Mutating an antibody Fv against a DUF3006 protein

The target was a DUF3006 domain-containing protein from Halobacteriales: MTADGSNVADGRYTAVLDRFETTDGGEELAVLLLESGDEVVAERAIPTWRLPENARRQDAVLELALRNGYVVSMTYDPETTERRTEEAQSRFDRLAERPGEESGDGNGKS

The starting Fv, numbered sequentially along each chain, was: VH: QVQLKQSGPGLVQPSQSLSITCTVSGFSSTDYNDHWVRQSPGKGLEWLGVIFSGDNKNYNTPFTSRLSINKDNSKSQVFFKMNSLQSNDTAIYYCARLVFSTEEDTWYWGQGTLVTVSA VL: DILLTQSPVILSVSPGERVSFSCRASQSIRMELHWYQQRTNGSPRLLIKYASFLDSGIPSRFSGSGSGTDFTLSINSVESEDIADYYCQQAYRLPLTFGAGTKLELK

All structures and binding effects described here were predicted by computation, and none was measured.

The first mutant was heavy Phe52Lys + heavy Ser101Gly. The phenylalanine had rested against target Glu53 and Arg56, and the serine had made a backbone hydrogen bond to target Ser73. The complex was predicted to be far looser than that of the starting design, which remained the parent sequence. The mutant could not be placed reliably on the target, so its contacts offered no explanation and neither mutation could be singled out.

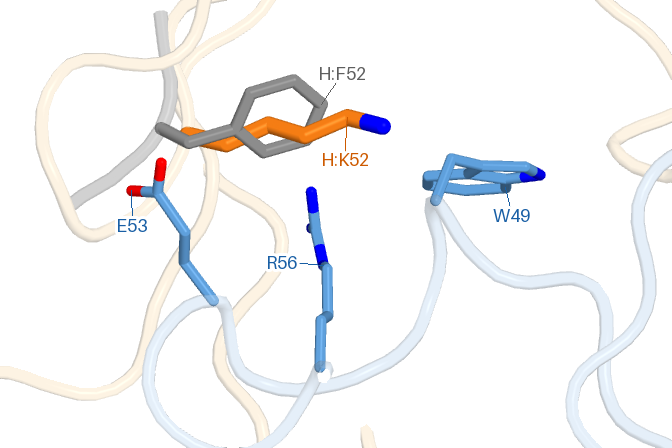
Heavy Phe52Lys is overlaid on the starting pose, with the old side chain gray, the new one orange, and target Trp49, Glu53 and Arg56 blue. Dashes in these pictures mark polar contacts in a single prediction; the text counts only contacts that most of the models share.

Light Tyr92Asp replaced a ring that lay against target Glu27. Taken on its own, the mutation appeared neutral for predicted binding, and it was not kept. The aspartate put a negative charge near that glutamate, yet neither the possible repulsion nor the missing ring seemed to cost much.

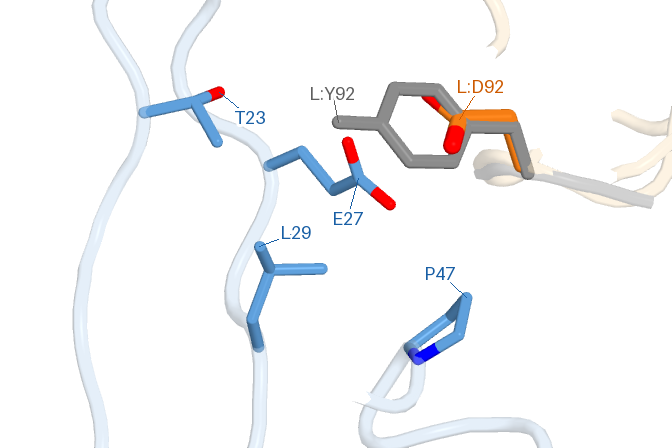
Light Tyr92Asp is shown with target Thr23, Glu27, Leu29 and Pro47.

In heavy Asn56Ser + light Tyr50Trp, the asparagine had touched and hydrogen-bonded to target Glu53, while the tyrosine had hydrogen-bonded to target Arg50 and lain against Arg50 and Val72. Predicted affinity was higher, and this mutant became the parent sequence. The serine preserved the bond to target Glu53, although heavy Ser53 lost its own. The tryptophan gave up a hydrogen bond but added target Tyr70 to its contacts, and light Tyr92 reached target Leu29. Broader coverage by the larger ring may have helped, but the mutations were not tested separately.

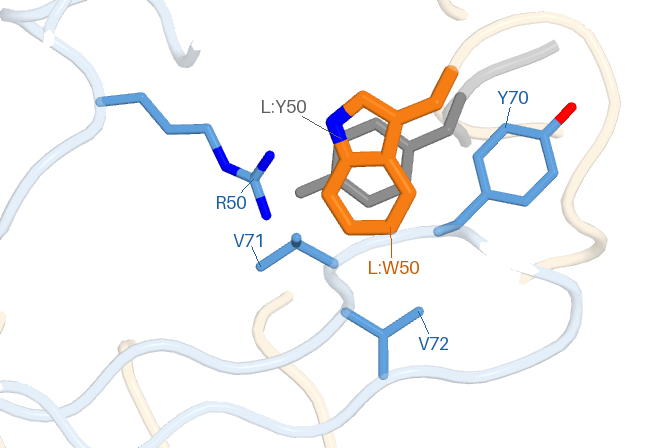
Light Tyr50Trp is shown with target Arg50, Tyr70, Val71 and Val72.

Heavy Ser53Asn changed a residue that now only grazed target Glu53. The modelled interface became neither stronger nor weaker, and the serine stayed. The asparagine made equally faint contact, suggesting that neither polar side chain contributed much here.

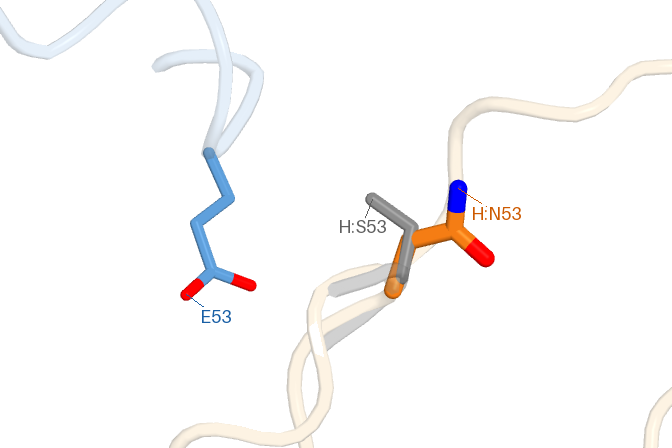
Heavy Ser53Asn is shown beside target Glu53.

Light Arg30Asn exchanged a long, charged side chain that brushed target Leu29 and Ala45. The target was predicted to be bound about as well as by the parent sequence, which was retained. The asparagine found no lasting contact, so the arginine's light touch was probably dispensable.

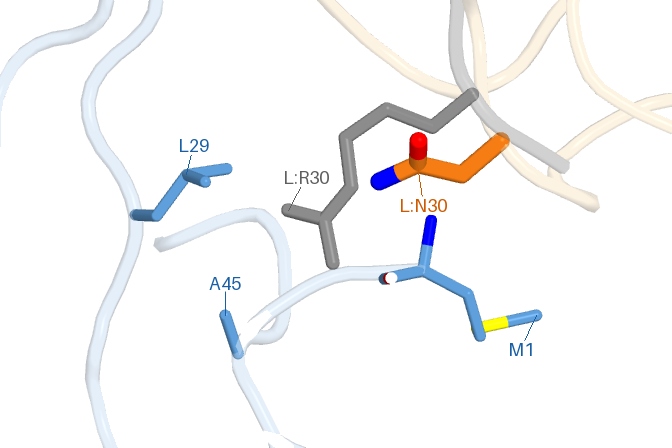
Light Arg30Asn is shown with target Met1, Leu29 and Ala45.

Heavy Phe52Tyr + light Leu94Ile altered the ring against target Glu53 and Arg56 and a leucine against target Trp49. The computed effect on binding was neutral, and neither mutation was carried forward. Both new residues kept the same partners, and heavy Asp105 gained a salt bridge to target Arg50. Preserving aromatic character at one site and aliphatic character at the other apparently preserved the fit.

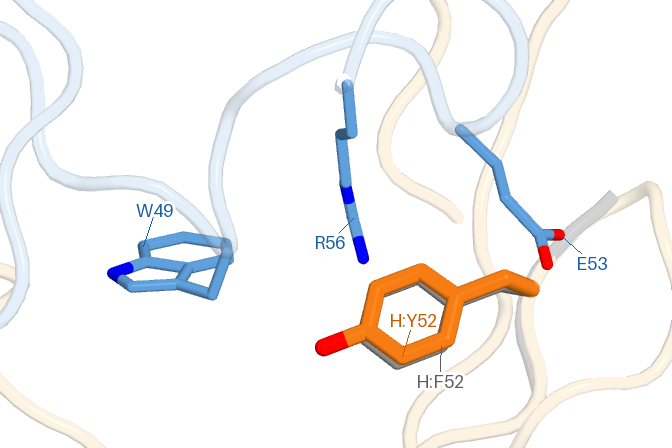
Heavy Phe52Tyr is shown with target Trp49, Glu53 and Arg56.

Heavy Asp31Met replaced an acidic residue resting on target Pro52. The predicted complex was about as tight as before, leaving the parent sequence unchanged. Methionine met the same proline and gained no other partner, which may explain why its greater hydrophobicity brought no benefit.

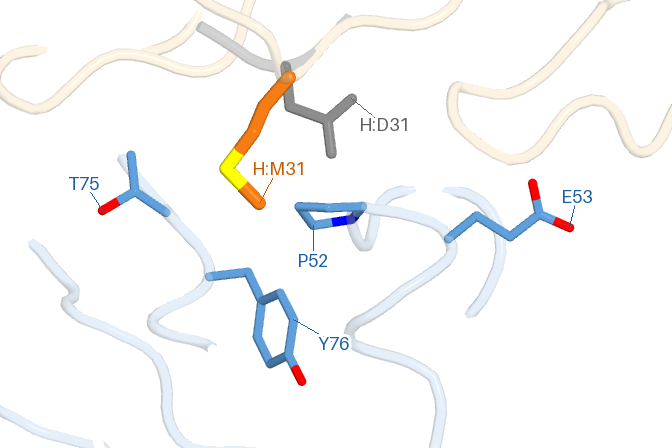
Heavy Asp31Met is shown with target Pro52, Glu53, Thr75 and Tyr76.

Next came light Arg30Gly + light Ala91Val. The arginine had skimmed target Leu29 and Ala45, while the alanine had touched target Trp49 and made a backbone hydrogen bond to it. Taken together, the mutations appeared neutral for modelled binding and were set aside. Glycine had no steady partner, valine kept both of alanine's interactions, and heavy Glu104 came against target Val72. There seemed to be room for a slightly larger side chain at light position 91.

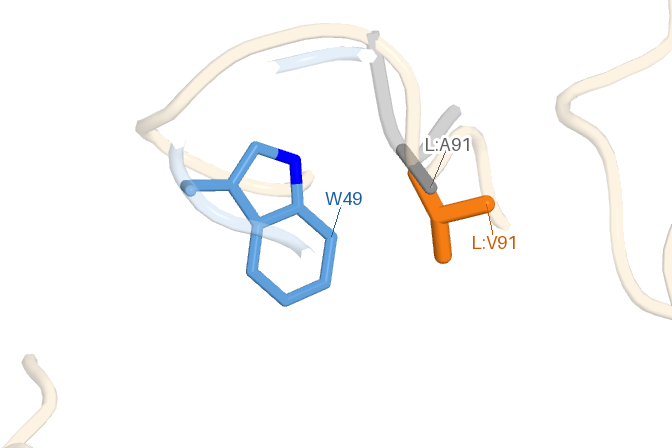
Light Ala91Val is shown beside target Trp49.

Heavy His35Tyr + light Trp50Ile changed a histidine against target Trp49 and the tryptophan spanning target Arg50, Tyr70 and Val72. Predicted affinity was far lower than for the parent sequence, and the mutant was dropped. The tyrosine hardly met target Trp49, and the isoleucine reached only target Tyr70. Heavy Leu98 and Trp107 lost contact with target Trp49, although heavy Phe52 gained it, and heavy Phe100 left target Arg50. Disturbed packing around these adjacent target residues was a likely cause.

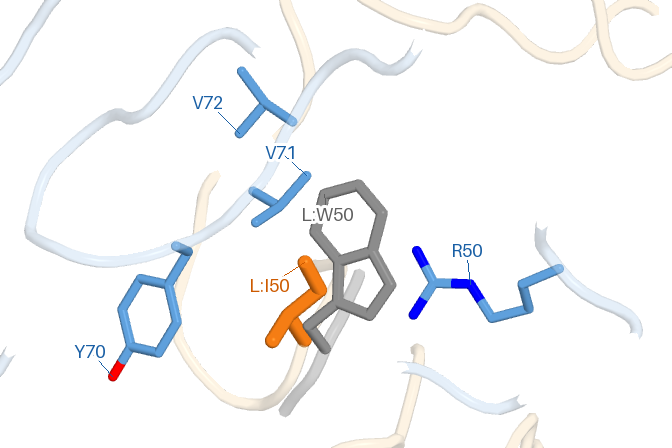
Light Trp50Ile is shown with target Arg50, Tyr70, Val71 and Val72.

In heavy Leu98Val + light Phe53Met, the leucine had adjoined target Trp49, and the phenylalanine had covered target Arg67 and Val72. The modelled interface became weaker, so the parent sequence stood. Methionine kept the ring's partners, but the shorter valine made no stable contact. Heavy Trp107 again left target Trp49 as heavy Phe52 met it, and heavy Asp105 lost its hydrogen bond to the backbone of target Met74. The contacts pointed toward valine's short reach, without excluding a cost from methionine.

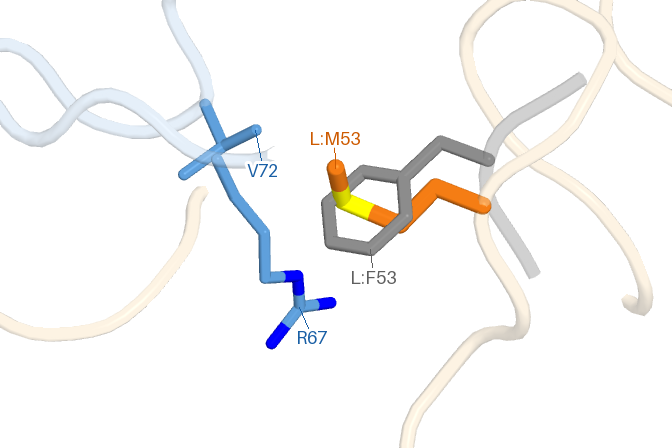
Light Phe53Met is shown with target Arg67 and Val72.

Heavy Thr102Asp + light Tyr92Lys replaced a threonine with backbone hydrogen bonds to target Arg12 and Ser73, and a tyrosine against target Glu27 and Leu29. The target was predicted to be bound less well, and the pair was discarded. Aspartate kept both backbone bonds. Lysine only brushed target Pro47 and Trp49, while target Glu27 lost its hydrogen bond with light Gln27 and its salt bridge with light Arg93. Since removing this tyrosine had been tolerated earlier, the disruption of its neighbors may have mattered more than the missing ring.

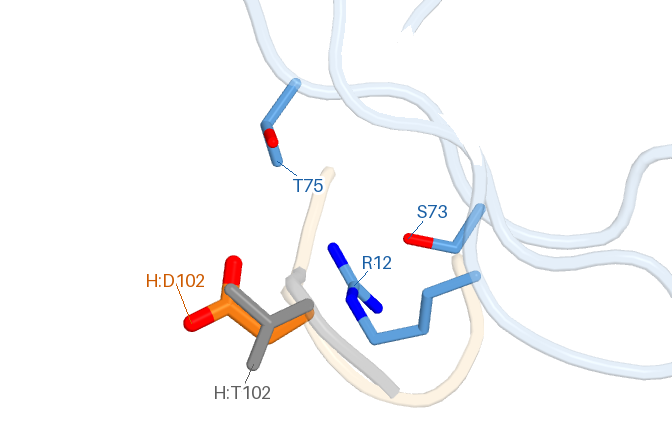
Heavy Thr102Asp is shown with target Arg12, Ser73 and Thr75.

Heavy Ser56Leu + light Leu94Lys changed the serine hydrogen-bonded to target Glu53 and a leucine against target Trp49. The pair was computed to be strongly destabilizing for binding and was not kept. The new leucine met target Arg56 but had no hydroxyl to offer the glutamate. Lysine still lay against target Trp49, though heavy His35 no longer did. Losing a hydrogen bond and placing a charge among nonpolar groups could both have contributed.

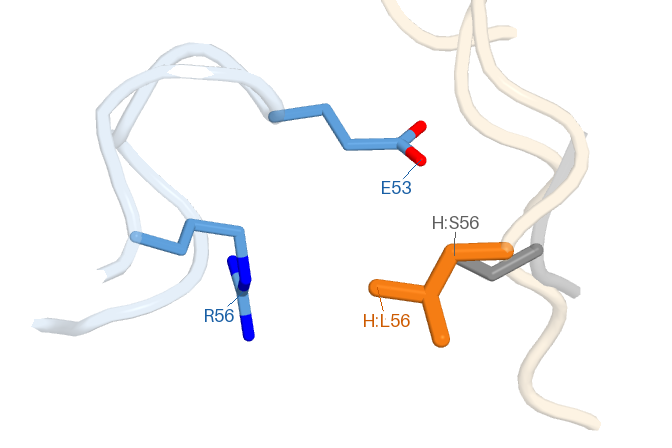
Heavy Ser56Leu is shown with target Glu53 and Arg56.

Heavy His35Asn + heavy Phe52Leu exchanged two rings, the first against target Trp49 and the second against target Glu53 and Arg56. The complex was predicted to be far looser, and the parent sequence was retained. Asparagine made no lasting contact, and leucine kept only target Glu53. Heavy Leu98 also lost target Trp49, while light Tyr92 gained target Pro47. The smaller side chains probably left this helical part of the target poorly covered.

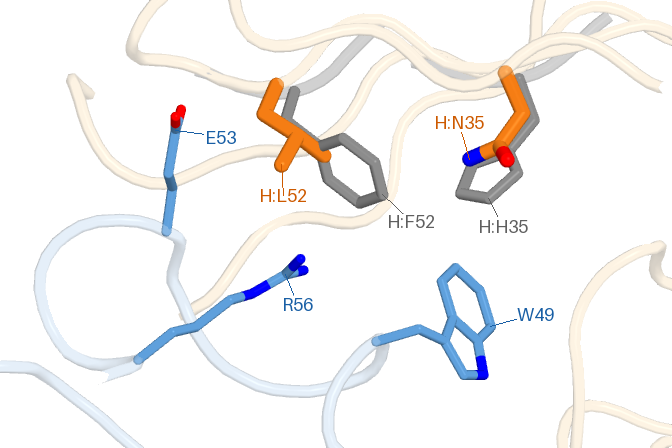
Heavy His35Asn + heavy Phe52Leu is shown with target Trp49, Glu53 and Arg56.

Heavy Gly54Leu added a side chain where glycine had made only a backbone hydrogen bond to target Glu53. On its own, the mutation was predicted to favor binding, and it entered the parent sequence. Leucine kept the bond and settled against target Glu53 and Asn54, while light Glu32 gained a salt bridge to target Arg50. Even polar residues offer carbon surfaces, and covering these likely accounted for part of the gain.

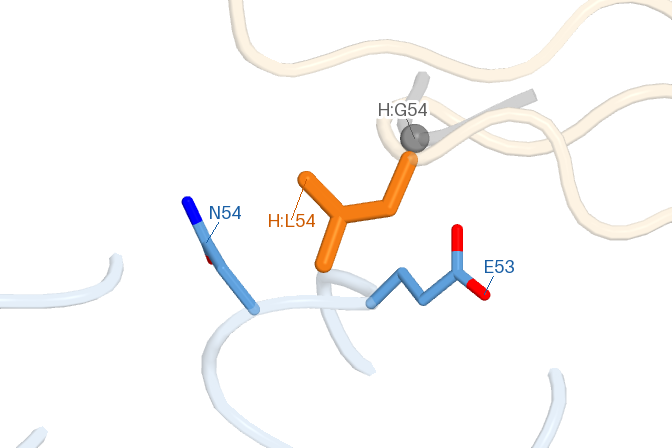
Heavy Gly54Leu is shown with target Glu53 and Asn54.

Heavy Leu54Met + light Leu94Lys replaced the new leucine on target Glu53 and Asn54 and the leucine on target Trp49. Predicted affinity was lower, so both leucines stayed. Methionine reproduced the earlier contacts, but lysine had no steady partner. The salt bridge from light Glu32 disappeared and light Tyr92 left target Leu29, although heavy Asn33 gained a hydrogen bond to the backbone of target Trp49. Lysine, now common to two unfavorable mutants, was the likelier cause.

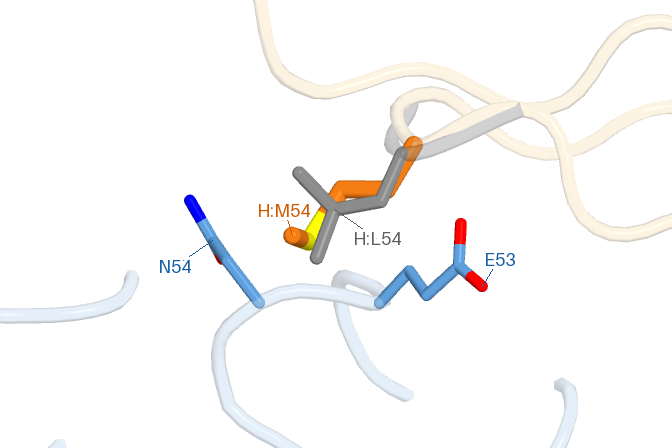
Heavy Leu54Met is shown with target Glu53 and Asn54.

In heavy Asp31Tyr + heavy Leu98Tyr, the aspartate had by now only grazed target Asn54 and Tyr76, while the leucine lay against target Trp49. The modelled interface became much weaker, and the parent sequence stood. Heavy Tyr31 met target Pro52 and Tyr76, and heavy Tyr98 touched target Trp49 and Arg50, hydrogen-bonding to the latter. Despite these and other new contacts, heavy Ser101 and Thr102 lost their backbone bonds to target Ser73, and the threonine also lost target Arg12. The added bulk may have displaced the third heavy-chain loop from the target's strands.

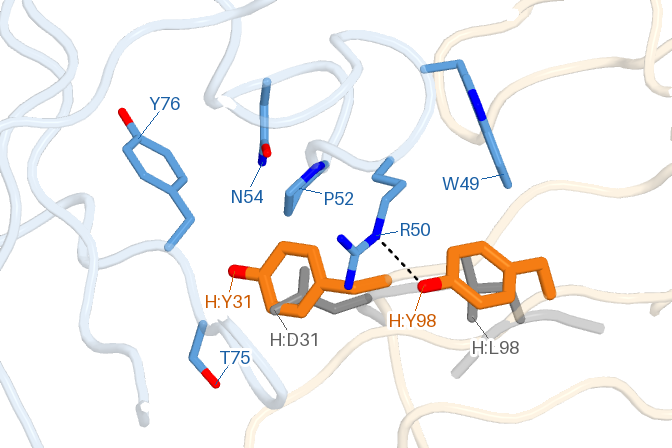
Heavy Asp31Tyr + heavy Leu98Tyr is shown with target Trp49, Arg50, Pro52 and Tyr76.

Heavy Phe100Tyr + heavy Thr102Arg changed a ring lying across target Arg50, Leu51 and Pro52, and the threonine with backbone bonds to target Arg12 and Ser73. The target was predicted to be bound better than by the parent sequence, and both mutations were kept. Tyrosine preserved the packing and added hydrogen bonds to the backbone of target Arg50 and Leu51. Arginine retained the backbone bonds and lay against target Arg12 despite their like charges. Heavy Asp105 replaced light Glu32 as the salt-bridge partner of target Arg50. The new hydroxyl was a plausible source of the gain, but its effect was not isolated.

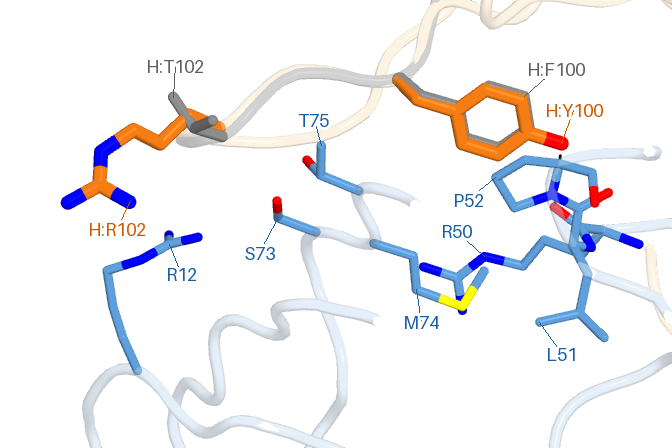
Heavy Phe100Tyr + heavy Thr102Arg is shown with target Arg12, Arg50, Leu51, Pro52 and Ser73.

The best design carried heavy Gly54Leu + heavy Asn56Ser + heavy Phe100Tyr + heavy Thr102Arg + light Tyr50Trp and was predicted to bind far better than the starting Fv. Its sequence was: VH: QVQLKQSGPGLVQPSQSLSITCTVSGFSSTDYNDHWVRQSPGKGLEWLGVIFSLDSKNYNTPFTSRLSINKDNSKSQVFFKMNSLQSNDTAIYYCARLVYSREEDTWYWGQGTLVTVSA VL: DILLTQSPVILSVSPGERVSFSCRASQSIRMELHWYQQRTNGSPRLLIKWASFLDSGIPSRFSGSGSGTDFTLSINSVESEDIADYYCQQAYRLPLTFGAGTKLELK

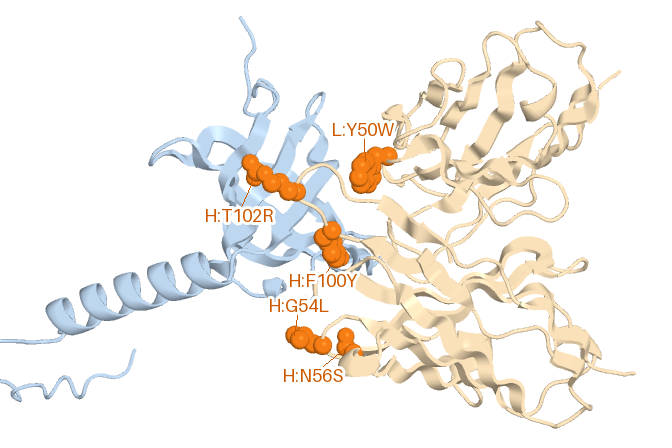
The final complex is shown with the target pale blue, the binder pale orange and the mutated side chains as orange spheres.

The predictions favored a binder that surrounded target Trp49 with rings and aliphatic side chains: heavy His35, Phe52, Leu98 and Trp107, and light Leu94 and Leu96. Around target Glu53, they favored an aromatic residue at heavy 52, leucine at heavy 54 and a small hydrogen-bonding residue at heavy 56. Target Arg50 was met by broad rings at light 50 and heavy 100 and by the charge of heavy Asp105. Heavy positions 101, 102 and 105 held the target's strands through backbone hydrogen bonds, while light Gln27 and Arg93 supplied polar partners for target Glu27.

Heavy 53 and light 30 appeared indifferent to the replacements tried. The changes to avoid, each inferred from paired mutations, were replacing heavy His35, shortening or enlarging heavy Leu98, removing the ring at heavy 52 or light 50, and placing lysine at light 92 or 94. Added contacts improved predicted binding only where the packing around target Trp49 and the backbone bonds to the strands survived.